Student: The target is a Dabb family protein from Rubrobacter marinus: MPRIVAGLERRGPRPRRAPLEGKALIDHLVLFTVKEDASAEDVQDMLEGLRALRNKVPSVIDLSVGENFSERGGPFTHGLFARFQTPDDLQAYLKHPEHRAAADKLNTFADPNRIVVDYDHGL

The starting minibinder is: MSERSRQEELIAALIALLAELLRVHPNAQVTVPAALAEEVVSRLRANGLRVEGIQGFKDSDGRPWATIYVRRRRSR

Structure prediction before any mutation:
Amino acid sequence: MPRIVAGLERRGPRPRRAPLEGKALIDHLVLFTVKEDASAEDVQDMLEGLRALRNKVPSVIDLSVGENFSERGGPFTHGLFARFQTPDDLQAYLKHPEHRAAADKLNTFADPNRIVVDYDHGL
Amino acid sequence: MSERSRQEELIAALIALLAELLRVHPNAQVTVPAALAEEVVSRLRANGLRVEGIQGFKDSDGRPWATIYVRRRRSR
């Protein structure tokens, strides 16, 4: 079951990047806020679970998660970055059972008001 | 601090991030809780960014989200 909403009807086909200097890569950025009452131990466990996705999910080219130290970061305490070869690879990651397990911890220890930004790397 | 004030800070941070990303990248897909989508679209346009489309969906837990398709606006 596709997690992509029927927006393809309004956009036309997904863009295909010409084979320029390499591959069309997809970057996936998640900004979230850890709850103030989450214990340091629980937060660490959550973060390690997210980091482990790098090696547990075959479609992940790279992944990192860490504390946000930006002065312009607003209420977001943490950020996650992941990279994929294609949009389909990102969808496979989102559906992966290991991702579901990590996301359940995130939903437990982080504020539900998080944001996701996906963009074509373009390089 | 009120929920409304916290949402304002969240949205302001998001807009600042997208302005920086879209200086380099021609477009992005931004997914936010559905309840924030109208305000985010308004703020993106106010900051000179083009909104190409908006699509709602629910995640596996039933939570409503909206994906906003954003492009860098050409100078006029």

Where do they meet?

Tutor: The binder's first strand pairs with the target's strand at V116 and D118. Its first helix covers target L29, F76, I115, V117 and Y119, while its third strand reaches N107 and R114. All structures and binding outcomes here are computed, not measured. Each variant is compared with the template, the best design so far.

Student: Binder A28 grazes target V117, D118 and Y119, and T31 makes a backbone hydrogen bond with V116. Does A28->G with T31->L gain or lose affinity?

Tutor: It loses much predicted affinity, and no reliable pose emerges. Flexible glycine and the loss of strand-favoring threonine may both loosen the pairing.

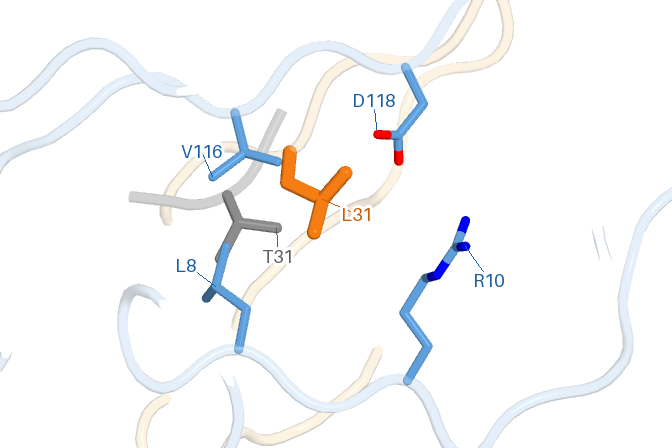
T31->L near target L8, R10, V116 and D118, with the old side chain gray, the new one orange and target residues blue. Each close-up shows one of several predicted models, with close polar atoms joined by dashes; the discussion ignores those that don't recur across predictions.

Student: Binder G56 has no steady contact, while R63 hydrogen-bonds to and rests against target N107, near the like-charged R114. Imagine G56->Y with R63->I. How would affinity compare?

Tutor: Predicted affinity is lower. Neither new residue engages the target, and binder A13 and L18 lose their packing on F76 and V117. Isoleucine cannot replace arginine's hydrogen bond, which may contribute.

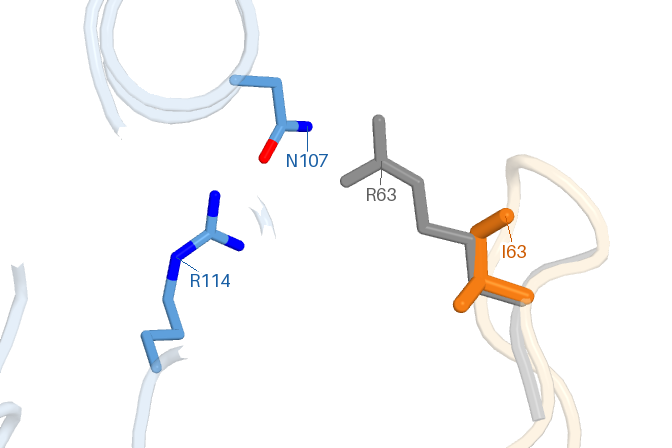
R63->I beside target N107 and R114.

Student: Binder Q55 brushes target R11. Should I prioritize Q55->N with R63->N, which again alters the N107 contact?

Tutor: No, modelled binding falls. Neither asparagine keeps a steady contact, perhaps because both are too short.

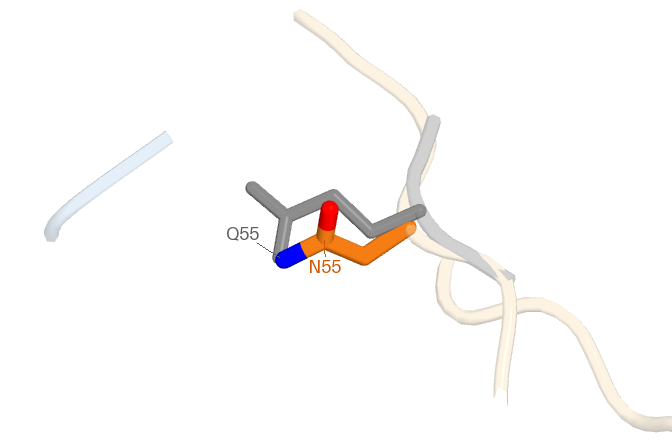
Q55->N, with the old binder laid onto the new pose and no target residue close enough to draw.

Student: Binder L18 sits against target V117. True or false: L18->E changes binding very little.

Tutor: False; predicted binding deteriorates sharply, with no dependable pose. Burying a charge against valine is probably costly.

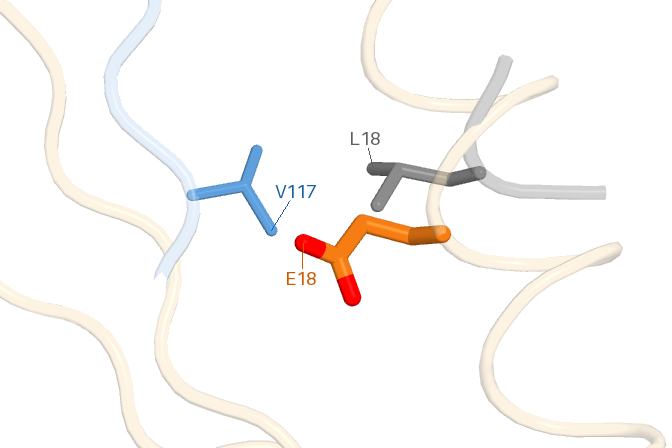
L18->E beside target V117.

Student: Binder H25 lies against target Y119 and H121 and hydrogen-bonds to H121's backbone. Does H25->T with R63->S, at the N107 contact, gain or lose?

Tutor: It loses predicted affinity, and its placement is uncertain. Both shorter side chains may fall short of their partners.

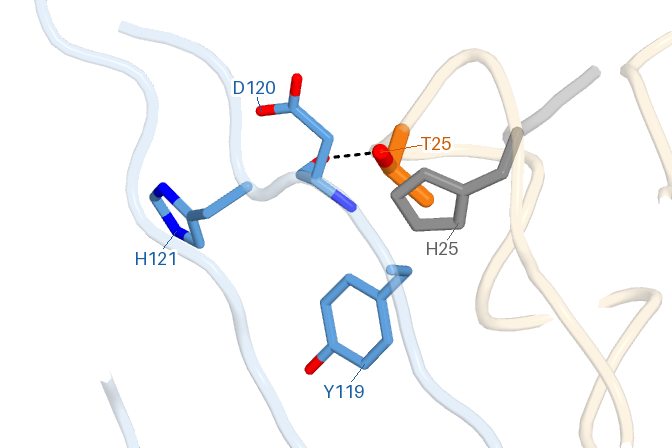
H25->T near target Y119, D120 and H121.

Student: Suppose T31->M, opposite target V116, comes with R63->M, opposite N107. How would affinity compare?

Tutor: It is predicted to be far lower, without a trustworthy pose. Like leucine, methionine lacks threonine's strand-favoring branch beside the backbone, but neither was tried alone at 31.

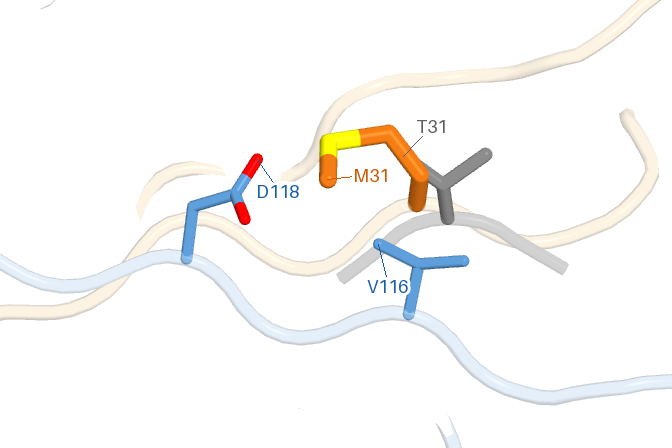
T31->M beside target V116 and D118.

Student: Binder Q55 only skims target R11, and F57 has no steady partner. Is Q55->M with F57->V worth prioritizing?

Tutor: No, computed binding falls and the pose is unsettled. Those sparse contacts don't explain why.

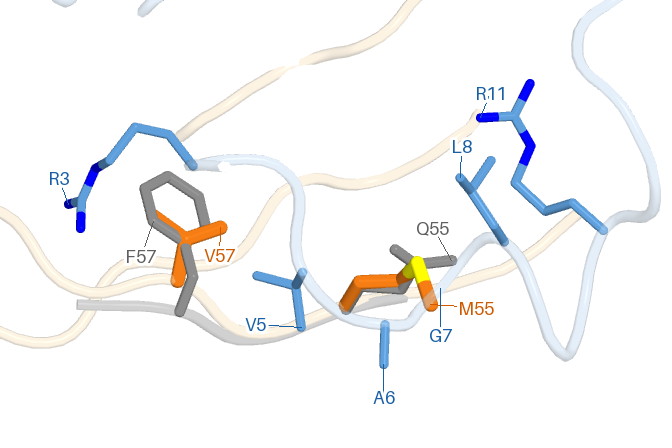
Q55->M and F57->V, laid onto the earlier design's pose, near target A6, G7, L8 and R11.

Student: Binder L14 nestles against target I115, and S60 grazes R100. True or false: L14->W with S60->D matters little.

Tutor: False; predicted binding deteriorates, and no clear pose appears. Tryptophan may be too bulky here, though the aspartate could share responsibility.

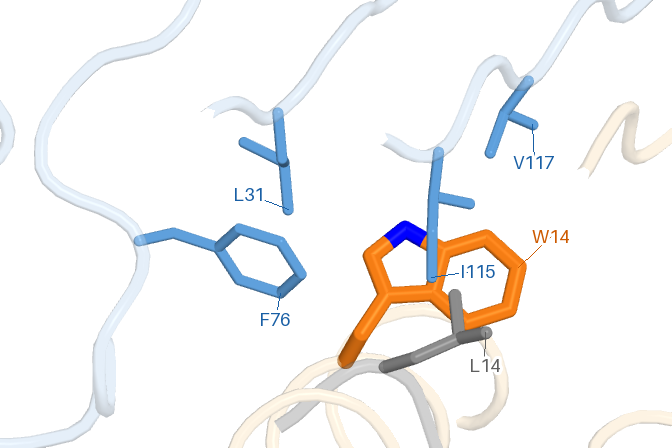
L14->W among target L31, F76, I115 and V117.

Student: Back to binder H25, against target Y119 and H121. Does H25->K gain or lose?

Tutor: It gains predicted affinity and becomes the template. Lysine keeps both packing contacts and the hydrogen bond to H121's backbone. Its long, flexible chain may fit better, though the unchanged contacts don't establish that.

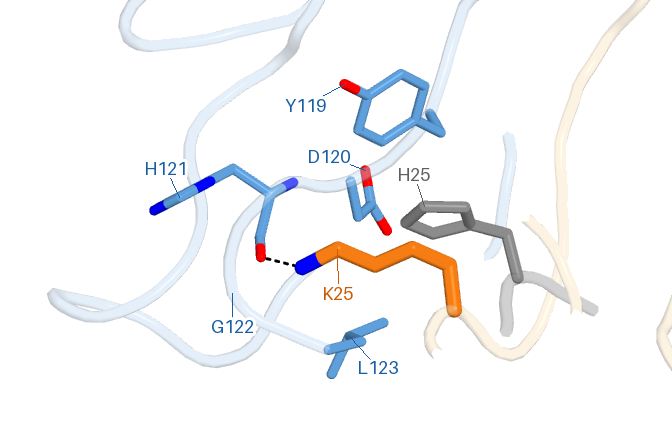
H25->K beside target Y119, D120, H121, G122 and L123.

Student: In this template, binder P26 rests on target L123, and R63 only brushes P112. Imagine P26->D with R63->F. How would affinity compare?

Tutor: Modelled affinity is much lower, with no credible pose. Losing proline may relax the loop and remove a nonpolar contact, but phenylalanine's effect can't be separated.

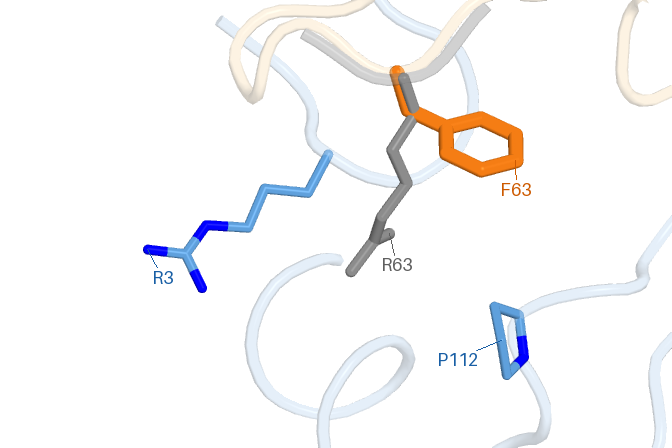
R63->F, laid onto the earlier design's pose, near target R3 and P112.

Student: Binder Q29 pairs backbone to backbone with target D118. Should I prioritize Q29->N?

Tutor: Not on this result: predicted binding falls steeply, and the pose is unreliable. Asparagine has the same backbone, so that contact doesn't explain the drop.

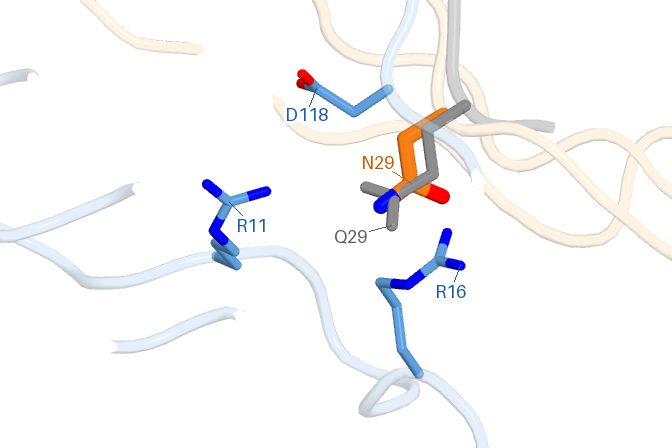
Q29->N near target R11, R16 and D118.

Student: Binder L10 touches target F76 and N113. True or false: L10->M together with Q29->N, opposite D118, changes binding very little.

Tutor: False; predicted binding improves greatly, and this becomes the template. M10 keeps both contacts and adds P75, while N29 maintains the D118 pairing. Binder R6 now meets P75, and A13 meets G73.

Student: So which substitution is responsible?

Tutor: Only M10 separates this variant from the previous one, so it makes the difference when N29 is present, perhaps by seating the helix against that target loop. Whether N29 helps alongside it is unresolved.

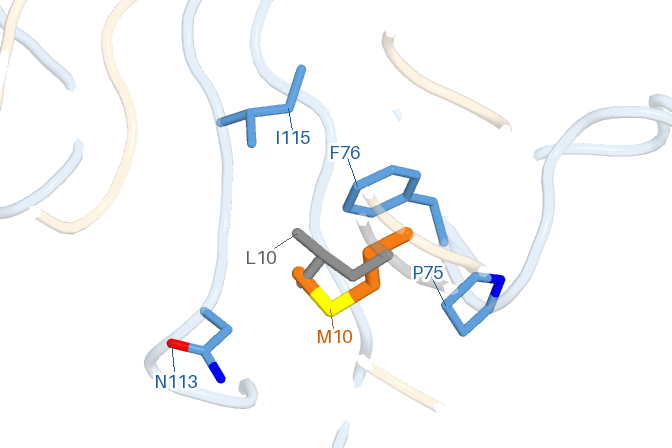
L10->M among target P75, F76, N113 and I115.

Student: Binder N29 pairs with target D118, and W65 lies against R114. Does N29->Q with W65->M gain or lose?

Tutor: It loses heavily in the prediction. Q29 keeps the backbone bond, but M65 has no steady contact. An aromatic face stacks well against arginine, so losing it is a plausible cause, though the reversion may also count.

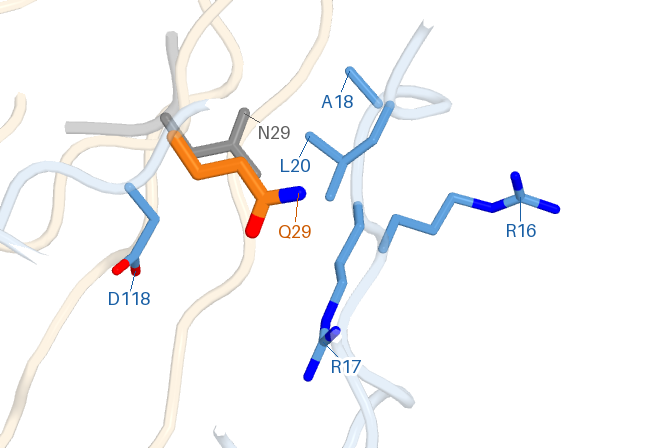
N29->Q near target R16, R17 and D118.

Student: Binder A13 touches target G73 and F76, while L36 has no steady contact. How would affinity compare with A13->V and L36->W?

Tutor: Predicted affinity is higher, and both carry into the template. V13 keeps the same partners, and W36 reaches N113 and I115. Binder T31 gains packing on V116, while M10 releases N113 and V32 releases I115. The larger side chains probably fill space better, but neither can be credited alone.

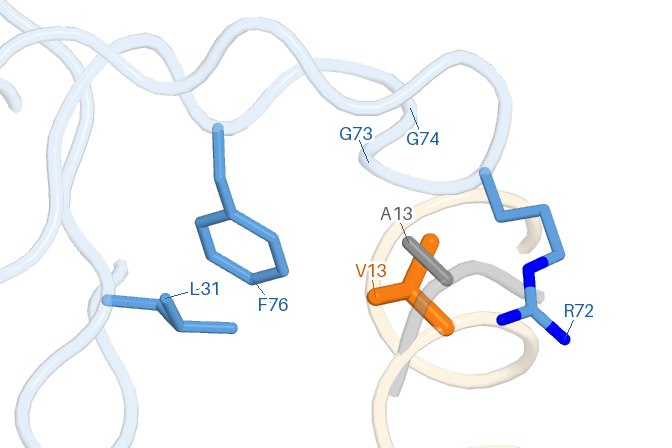
A13->V among target L31, R72, G73, G74 and F76.

Student: Binder L14 still rests on target I115. Should I prioritize L14->Q?

Tutor: No, computed binding drops sharply, leaving no convincing pose. A polar amide probably suits this greasy patch poorly. With the tryptophan variant, that suggests a need for a medium-sized nonpolar residue.

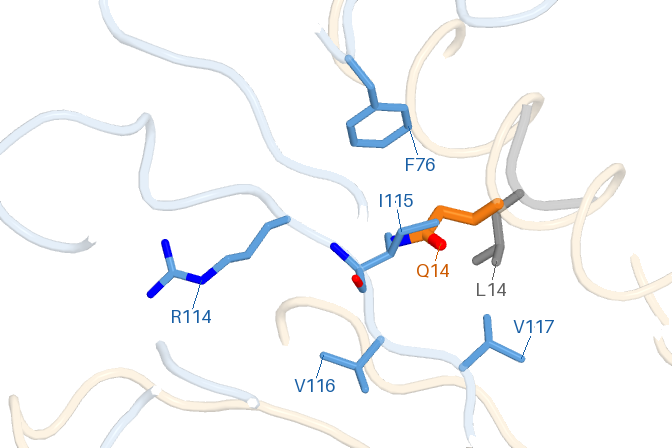
L14->Q, laid onto the earlier design's pose, near target F76, I115 and V117.

Student: Binder E3 just grazes target N113. True or false: E3->I changes binding very little.

Tutor: True; predicted binding is about the same, and the template stays. I3 makes no steady contact, so this position seems peripheral.

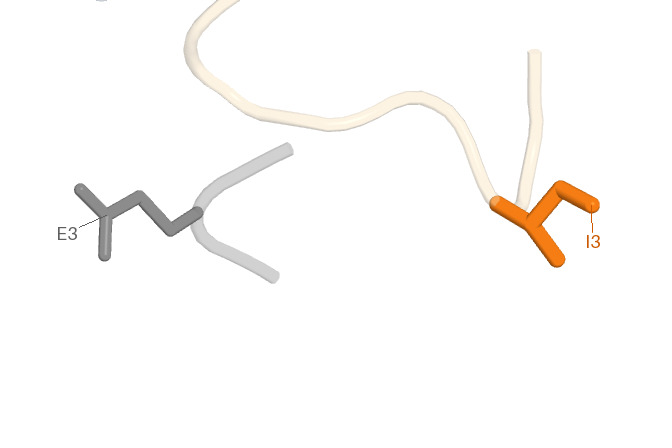
E3->I, with the old binder laid onto the new pose and no target residue close enough to draw.

Student: Which design is best overall?

Tutor: The one carrying L10->M, A13->V, H25->K, Q29->N and L36->W. It is predicted to bind far better than the start, with a confidently modelled interface.

Its sequence is: MSERSRQEEMIAVLIALLAELLRVKPNANVTVPAAWAEEVVSRLRANGLRVEGIQGFKDSDGRPWATIYVRRRRSR

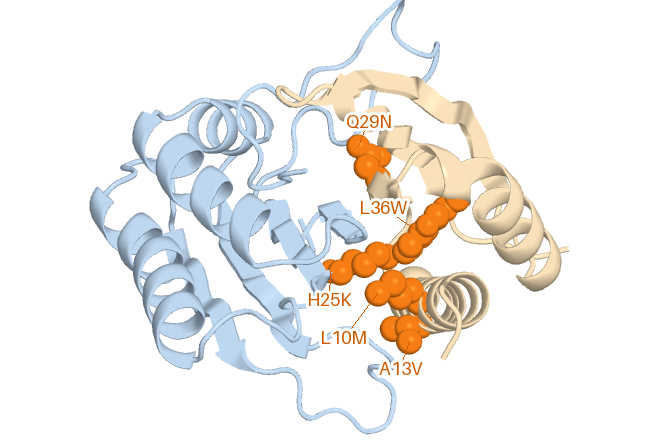
The whole final complex, with the target pale blue, the binder pale orange and side chains that differ from the start as orange spheres.

Student: What does this target want from a binder?

Tutor: The predictions favor a nonpolar helix face beside a paired strand. Binder M10 and V13 cover the target's G73 to F76 loop, while leucines 14, 18 and 21 meet I115, V117 and Y119. Binder N29 and T31 pair with target D118 and V116, although N29 is favored only in designs with M10.

Around that core, they favor a long hydrogen-bond donor at binder 25, where lysine reaches the backbone of target D120 and H121. The best design also places broad aromatic rings at 36, against N113 and I115, and at 65, against R114.

They argue against a polar residue at 14 or a charge at 18. More tentatively, since these substitutions came in pairs, avoid extra bulk at 14, glycine at 28, and replacing binder P26, T31, R63 or W65.